Fitting a minibinder to a helix and strand on phosphoribosyl-AMP cyclohydrolase

The chemical problem at this site was how to cover aromatic and aliphatic side chains that lay among charged groups and backbone atoms. Burying nonpolar surface generally pays, but polar groups stripped of water need new partners. The target was a bacterial phosphoribosyl-AMP cyclohydrolase, an enzyme of histidine biosynthesis, and the binder was a 74-residue minibinder. All the complexes were modeled, and every binding outcome was a prediction rather than a measurement.

Target sequence: MIKIDWKKQGGLLPAIAQDVETKEVLMLAYVNKDALRLSFETGYAHYYSRSRDQLWKKGETSGHLQKIVSVFLDCDGDTILYLVNQTGAACHTGERTCFFTRLEDVGESDT

Starting binder: GPEDERLARKVLRMLAEFRRNPRAFIRKYSLGEVRDYSRRIFERAVDTGDARLWRLAVRFLEMFTRVKELEENQ

Computed backbone of the complex, before any changes:
């Protein structure tokens, strides 16, 4: 019933990766149609890098792959959720998730 | 269209075959064949926006993940 509106988003949708076991939100990135196609074709999460203008397979070099268990679309049809089996750390920092900094700790340099 | 109905029926049959006997399924279908059907059903779902095709694409992807796990554990 829900249709993806690629034109509304300029060809990109945000994509959230969530750990299937812990339910932790692992990361947020973006997908275009080709990234989503590769995810369905391979069963591993693929994303589109706006800064590098290229597709990428999460964990291809590090081995920290995201094996897709299921895929959801949000109620407005403009956000993808990858429910994944995450190998190792999702964040390039080595943290399990990219969401490890509390907002109240940002910018606490002098005042 | 008629091509989409044939694809949908094939995907449904494959899903049923896997549910009934996963080991027989992986003997019958290569990983390459499963990958190809996953791509094809996705392409029809995204091109048409048809909710039924999307449901099939997601269910097939879920099966594909299980197929890869079974192949790895052989």
């Amino acid at each position: 019933m829900i249709k993806i509106d690629w034109k509304k988003q300029g060809g990109l949708l945000p994509a959230i990766a969530q750990d299937v076991e812990t339910k932790e939100v692992l990361m947020l990135a973006y997908v275009n149609k080709d990234a989503l196609r590769l995810s369905f074709e391979t069963g591993y999460a693929h994303y589109y890098s706006r800064s590098r203008d290229q597709l990428w397979k999460k964990g291809e070099t590090s081995g920290h792959l995201q094996k897709i268990v299921s895929v959801f679309l949000d109620c407005d049809g403009d956000t993808i959720l990858y429910l994944v089996n995450q190998t190792g750390a999702a964040c390039h920092t080595g943290e399990r998730t990219c969401f490890f900094t509390r907002l109240e700790d940002v910018g606490e340099s002098d005042t | 269209g008629p091509e989409d109905e044939r694809l949908a029926r094939k995907v449904l049959r494959m899903l049923a075959e896997f549910r009934r006997n996963p080991r027989a399924f992986i003997r019958k279908y290569s990983l390459g064949e499963v990958r190809d059907y996953s791509r094809r059903i996705f392409e029809r779902a995204v091109d048409t926006g048809d909710a039924r095709l999307w449901r099939l694409a997601v269910r097939f992807l879920e099966m594909f993940t299980r197929v890869k796990e079974l192949e790895e554990n052989q």

In the starting model, binder helix 3 lay against the target helix bearing L36, R37, F40 and E41. Binder helix 4 reached from target F40 to the strand bearing K67, I68 and S70. Each mutant was built on the best design so far, called the baseline, and compared with it.

1. The first mutant changed F to Y at position 42 and A to M at position 51. Binder F42, in helix 3, rested against target L36, R37 and F40, while A51, in helix 4, had no consistent partner. Following these changes, the binder was predicted to bind far more weakly, and both were dropped. No reliable pose emerged. Tyrosine may have put a hydroxyl where it could not be satisfied, though the methionine could also have contributed.

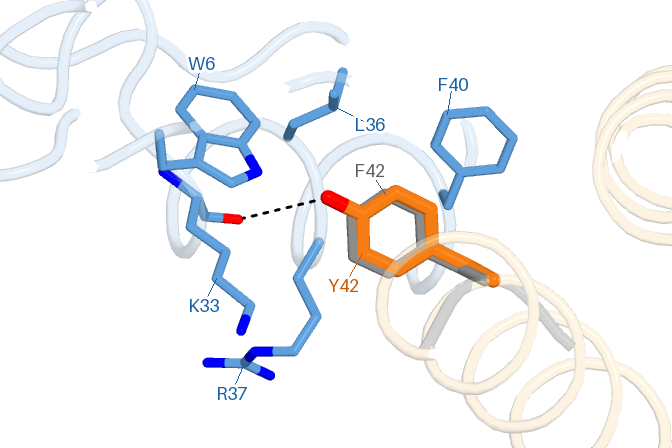
F to Y at position 42 near target L36, R37 and F40, with the old side chain gray, the new one orange and target residues blue. The close-ups each come from a single predicted structure, whose polar contacts are dashed; a bond that most other predictions lack is treated as absent in the text.

2. Next came S to G at position 38 and F to I at position 42, both in helix 3. Binder S38 hydrogen-bonded to the backbone of target F40, beside the patch that binder F42 covered. The prediction was a large setback, and the model could not place the binder with confidence. Glycine removes the hydroxyl and tends to loosen helices, while isoleucine lacks the ring's broad face, so either could have been responsible.

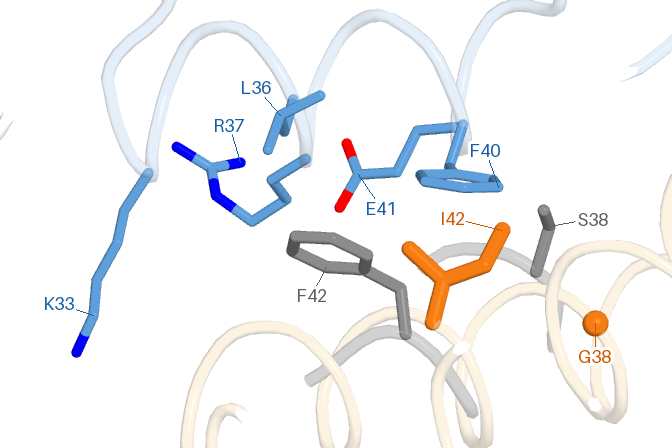
F to I at position 42 and S to G at position 38, with target L36, R37, F40 and E41.

3. This mutant paired F to S at position 42 with L to R at position 61. Both original residues touched target F40, and binder L61, in helix 4, also met target I68. The computed interface was far worse than the baseline's, with no trustworthy pose. Serine probably left nonpolar surface uncovered, and arginine would have brought a charge between two hydrophobic side chains.

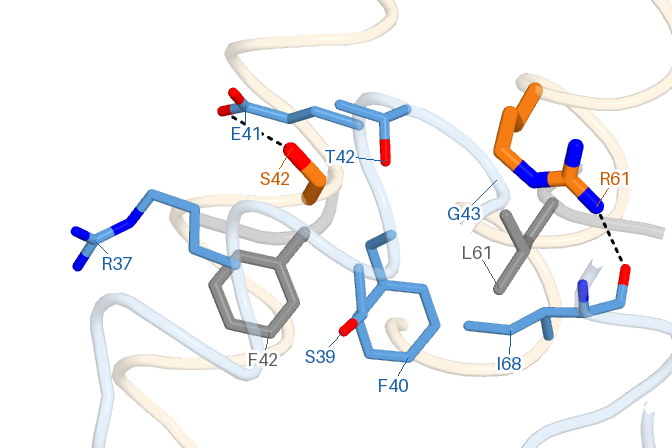
L to R at position 61 and F to S at position 42, with target R37, F40 and I68.

4. Helix 4 received F to V at position 64 and E to L at position 69. Binder F64 lay on target T42, and binder E69 only grazed target K67. The binder carrying this pair fell far short of the baseline in predicted binding, and its placement was uncertain. Valine, short and branched close to the backbone, may have reached poorly, and leucine offered no polar partner for the lysine.

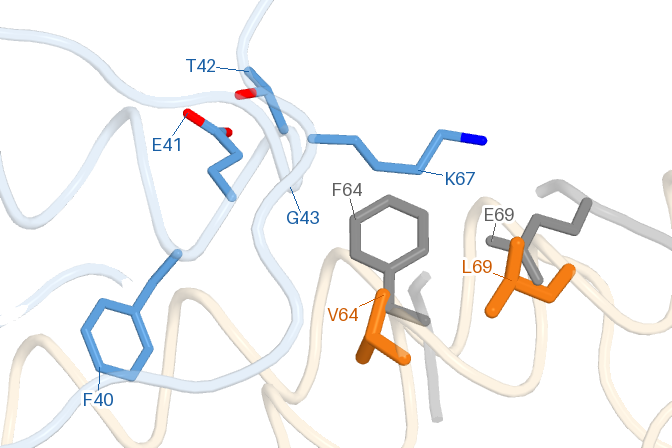
F to V at position 64 and E to L at position 69, with target T42, G43 and K67.

5. Helix 3 received R to E at position 39 and E to D at position 43. Binder R39 contacted target E41, and binder E43 contacted target R37. With these changes, binding was expected to be much weaker. There was no dependable pose to inspect, but the first change would have set like charges together, and the second shortened the reach toward the target's arginine.

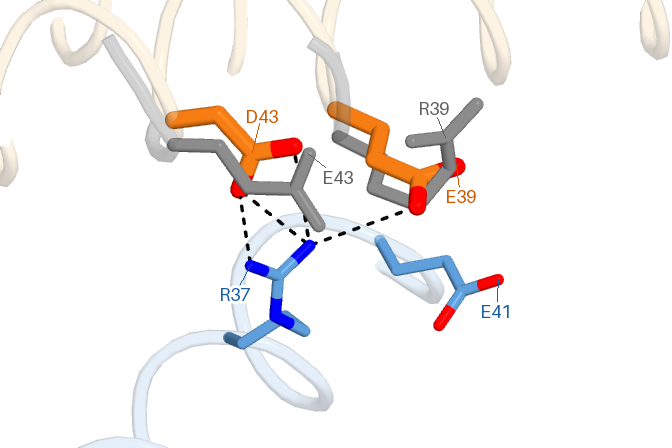
R to E at position 39 and E to D at position 43, with target R37 and E41.

6. The changes here were V to M at position 58 and F to Q at position 64, helix 4 sites that touched target F40 and T42, respectively. The result was a predicted setback, and the starting design remained the baseline. The new contacts could not be established. Methionine may have crowded the target's ring, or glutamine may have been too polar a substitute for phenylalanine.

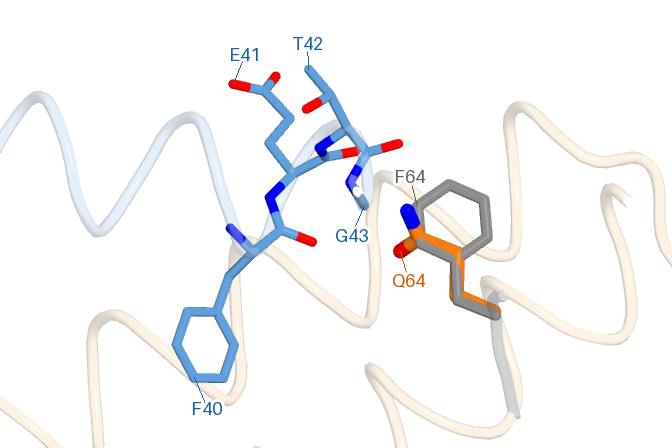
F to Q at position 64, laid onto the earlier design's pose, with target F40, E41, T42 and G43.

7. This mutant combined L to E at position 12 with V to L at position 46. Binder L12, in helix 1, made no lasting contact, while V46, in helix 3, touched target W6. The interface was predicted to be better, and both changes entered the baseline. Binder L46 reached target K33 as well as W6, and binder E43 gained a salt bridge to target R37. Leucine's extra reach was the plausible reason, since binder E12 still had no steady partner, but neither change was tested alone.

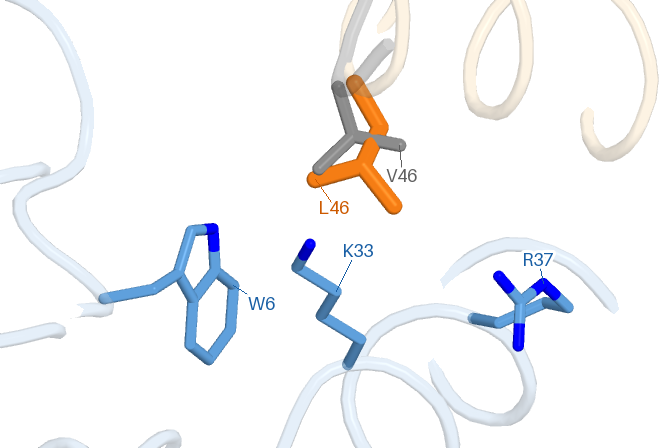
V to L at position 46, with target W6, K33 and R37.

8. Two helix 4 alanines changed, A to S at position 51 and A to R at position 57. In the current baseline, binder A51 touched target M1, and binder A57 sat against target F40. This version greatly underperformed the baseline in the prediction and had no credible pose. A long, charged arginine probably could not fit where a methyl group had met the ring.

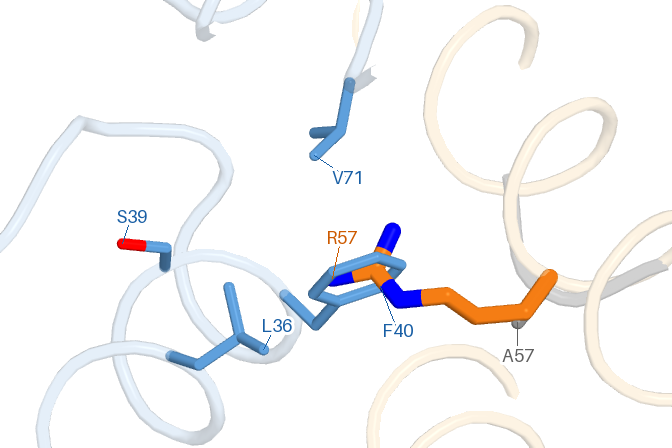
A to R at position 57, laid onto the earlier design's pose, with target L36, S39, F40 and V71.

9. The next pair was T to V at position 48 and A to V at position 57. Binder T48, in helix 3, had no regular target contact, whereas A57 faced target F40. After these changes, modeled binding was far weaker and the pose unresolved. Together with mutant 8, this suggested that position 57 had little spare room even for a nonpolar group, although each mutant carried a second change.

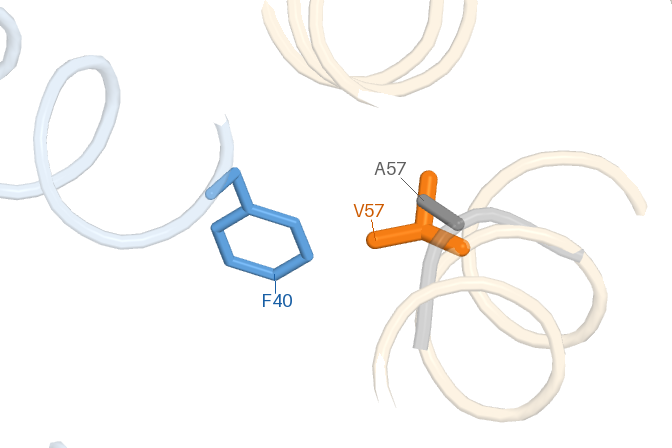
A to V at position 57, laid onto the earlier design's pose, with target F40.

10. This mutant changed L to F at position 46 and E to R at position 72. Binder L46 covered target W6 and K33, while E72, near the end of helix 4, now only brushed target K67. The predicted effect was about neutral, so the baseline stayed. Binder F46 kept the same partners, D47 gained a salt bridge to target K33, and binder W54 met target I2. However, binder R72 put a positive charge near target K67, so gains and repulsion may have canceled.

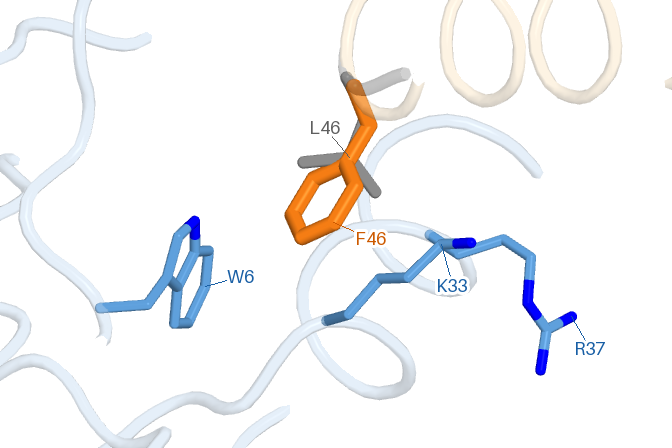
L to F at position 46, with target W6, K33 and R37.

11. Here the changes were A to E at position 51 and E to D at position 69. Binder A51 rested on target M1, and binder E69 skimmed target K67 and N85. The computed interface was worse than the baseline's, and the pair was discarded. Yet binder E51 touched target M1 and I2 and hydrogen-bonded to the M1 backbone, binder D69 formed a salt bridge with target K67, and binder W54 met target I2. These added contacts did not explain the loss.

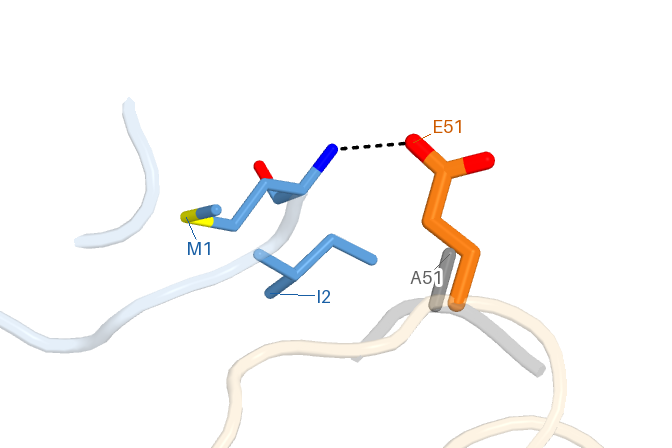
A to E at position 51, with target M1 and I2.

12. Two glutamates were replaced, E to S at position 43 and E to G at position 69. Binder E43 lay against target R37 and formed a salt bridge with it, while binder E69 had marginal contact with target K67 and N85. The resulting binder trailed the baseline badly in predicted binding and could not be reliably positioned. As in mutant 5, a shorter residue 43 may have lost contact with the arginine, and glycine may also have weakened helix 4.

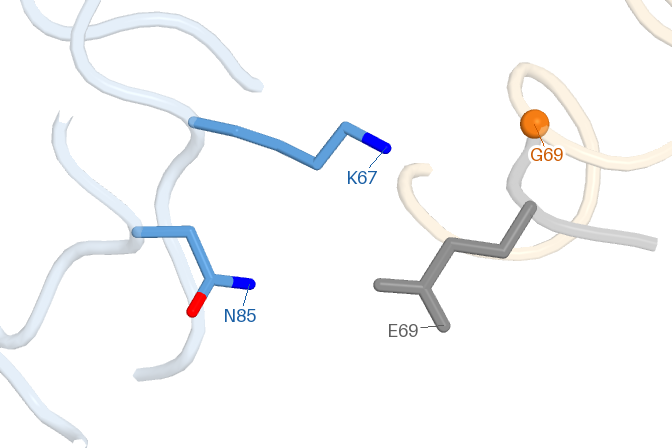
E to G at position 69, with target K67 and N85.

13. This mutant carried S to M at position 38 and E to S at position 69. Binder S38 hydrogen-bonded to the target F40 backbone, and binder E69 lightly touched target K67 and N85. Following the changes, predicted binding was much weaker, with no convincing pose. Methionine is bulkier than serine and cannot donate that bond. A need for the small hydroxyl would also fit mutant 2, though neither mutant isolated it.

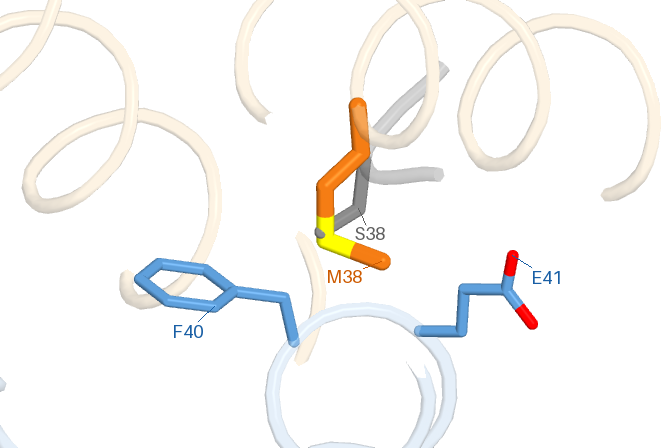
S to M at position 38, with target F40 and E41.

14. Next were R to Y at position 35 and F to H at position 64. Binder R35, in helix 3, leaned on target E41, and binder F64 on target T42. The modeled outcome was a major setback, leaving the contacts uncertain. Tyrosine removed a positive charge beside the glutamate, and histidine, like the earlier glutamine, may have been too polar for position 64.

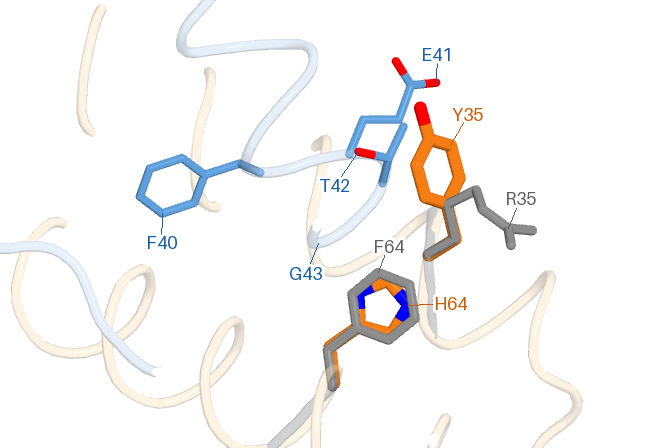
F to H at position 64 and R to Y at position 35, laid onto the earlier design's pose, with target E41 and T42.

15. Two helix 4 neighbors changed, K to M at position 68 and E to N at position 69. Binder K68 hydrogen-bonded to the target T42 backbone and lay on target Y44, while binder E69 scarcely reached target K67 and N85. The predicted interface was better, and this became the baseline. Binder M68 traded the hydrogen bond for packing against target G43, Y44 and K67, and binder N69 hydrogen-bonded to that lysine. Binder W54, F64 and T65 also gained contacts with target I2, E41 and G43, respectively. The two neutral side chains may together have let the helix settle more snugly.

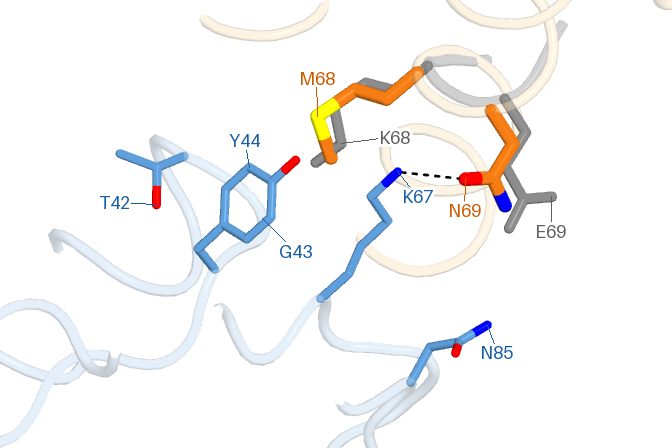
K to M at position 68 and E to N at position 69, with target T42, G43, Y44 and K67.

16. This mutant combined A to E at position 51 with F to L at position 64. Binder A51 just grazed target M1 and I2, and binder F64 rested on target E41 and T42. The binder carrying both far outperformed the baseline in predicted binding, and both were kept. Binder E51 lay against target M1, while binder L64 only skimmed target F40 through G43. Binder R35 gained packing and a backbone hydrogen bond at target T42, and binder R39 reached target R37. Meanwhile, binder E43 lost its salt bridge, and T65 its contact with target G43. A smaller but still nonpolar residue 64 may have let helix 3 approach more closely, though the two changes were not separated.

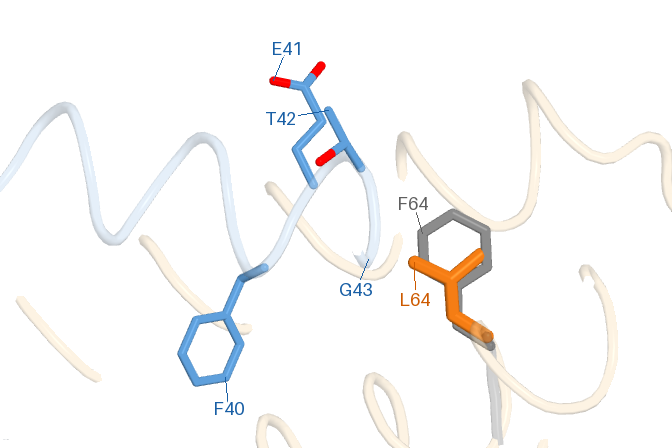
F to L at position 64, with target F40, E41, T42 and G43.

Mutant 16 was the best design overall, with a confidently modeled interface and far better predicted binding than the start. Its new residues were E12, L46, E51, L64, M68 and N69.

Final binder: GPEDERLARKVERMLAEFRRNPRAFIRKYSLGEVRDYSRRIFERALDTGDERLWRLAVRFLEMLTRVMNLEENQ

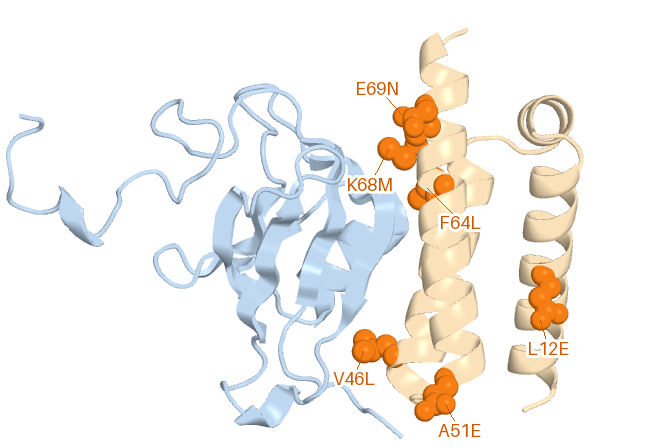
The whole final complex, with the target pale blue, the binder pale orange and side chains that differ from the start as orange spheres.

The predictions favored a close nonpolar fit around target F40, supplied by binder F42, a small A57, V58 and L61, with leucine or possibly phenylalanine at position 46 covering target W6 and K33. Around this core, the best binder kept S38 for its bond to the target backbone, R35 and R39 near target E41, and the full length of E43 against target R37. Binder E62 and T65 hydrogen-bonded to the target strand but were never varied. Along helix 4, the favored combination was glutamate at 51, leucine at 64, methionine at 68 and a neutral amide at 69, with E72 opposite target K67.

Because changes always came in pairs, the preference at any one position remained an inference. With that limit, the predictions argued against replacing binder F42 or S38, enlarging A57, putting charge into the core, reversing the charge at 39, shortening residue 43, or using valine or a polar residue at 64. They also gave little support to adding salt bridges for their own sake, since one mutant gained a bridge and fell behind, while the best one gave a bridge up.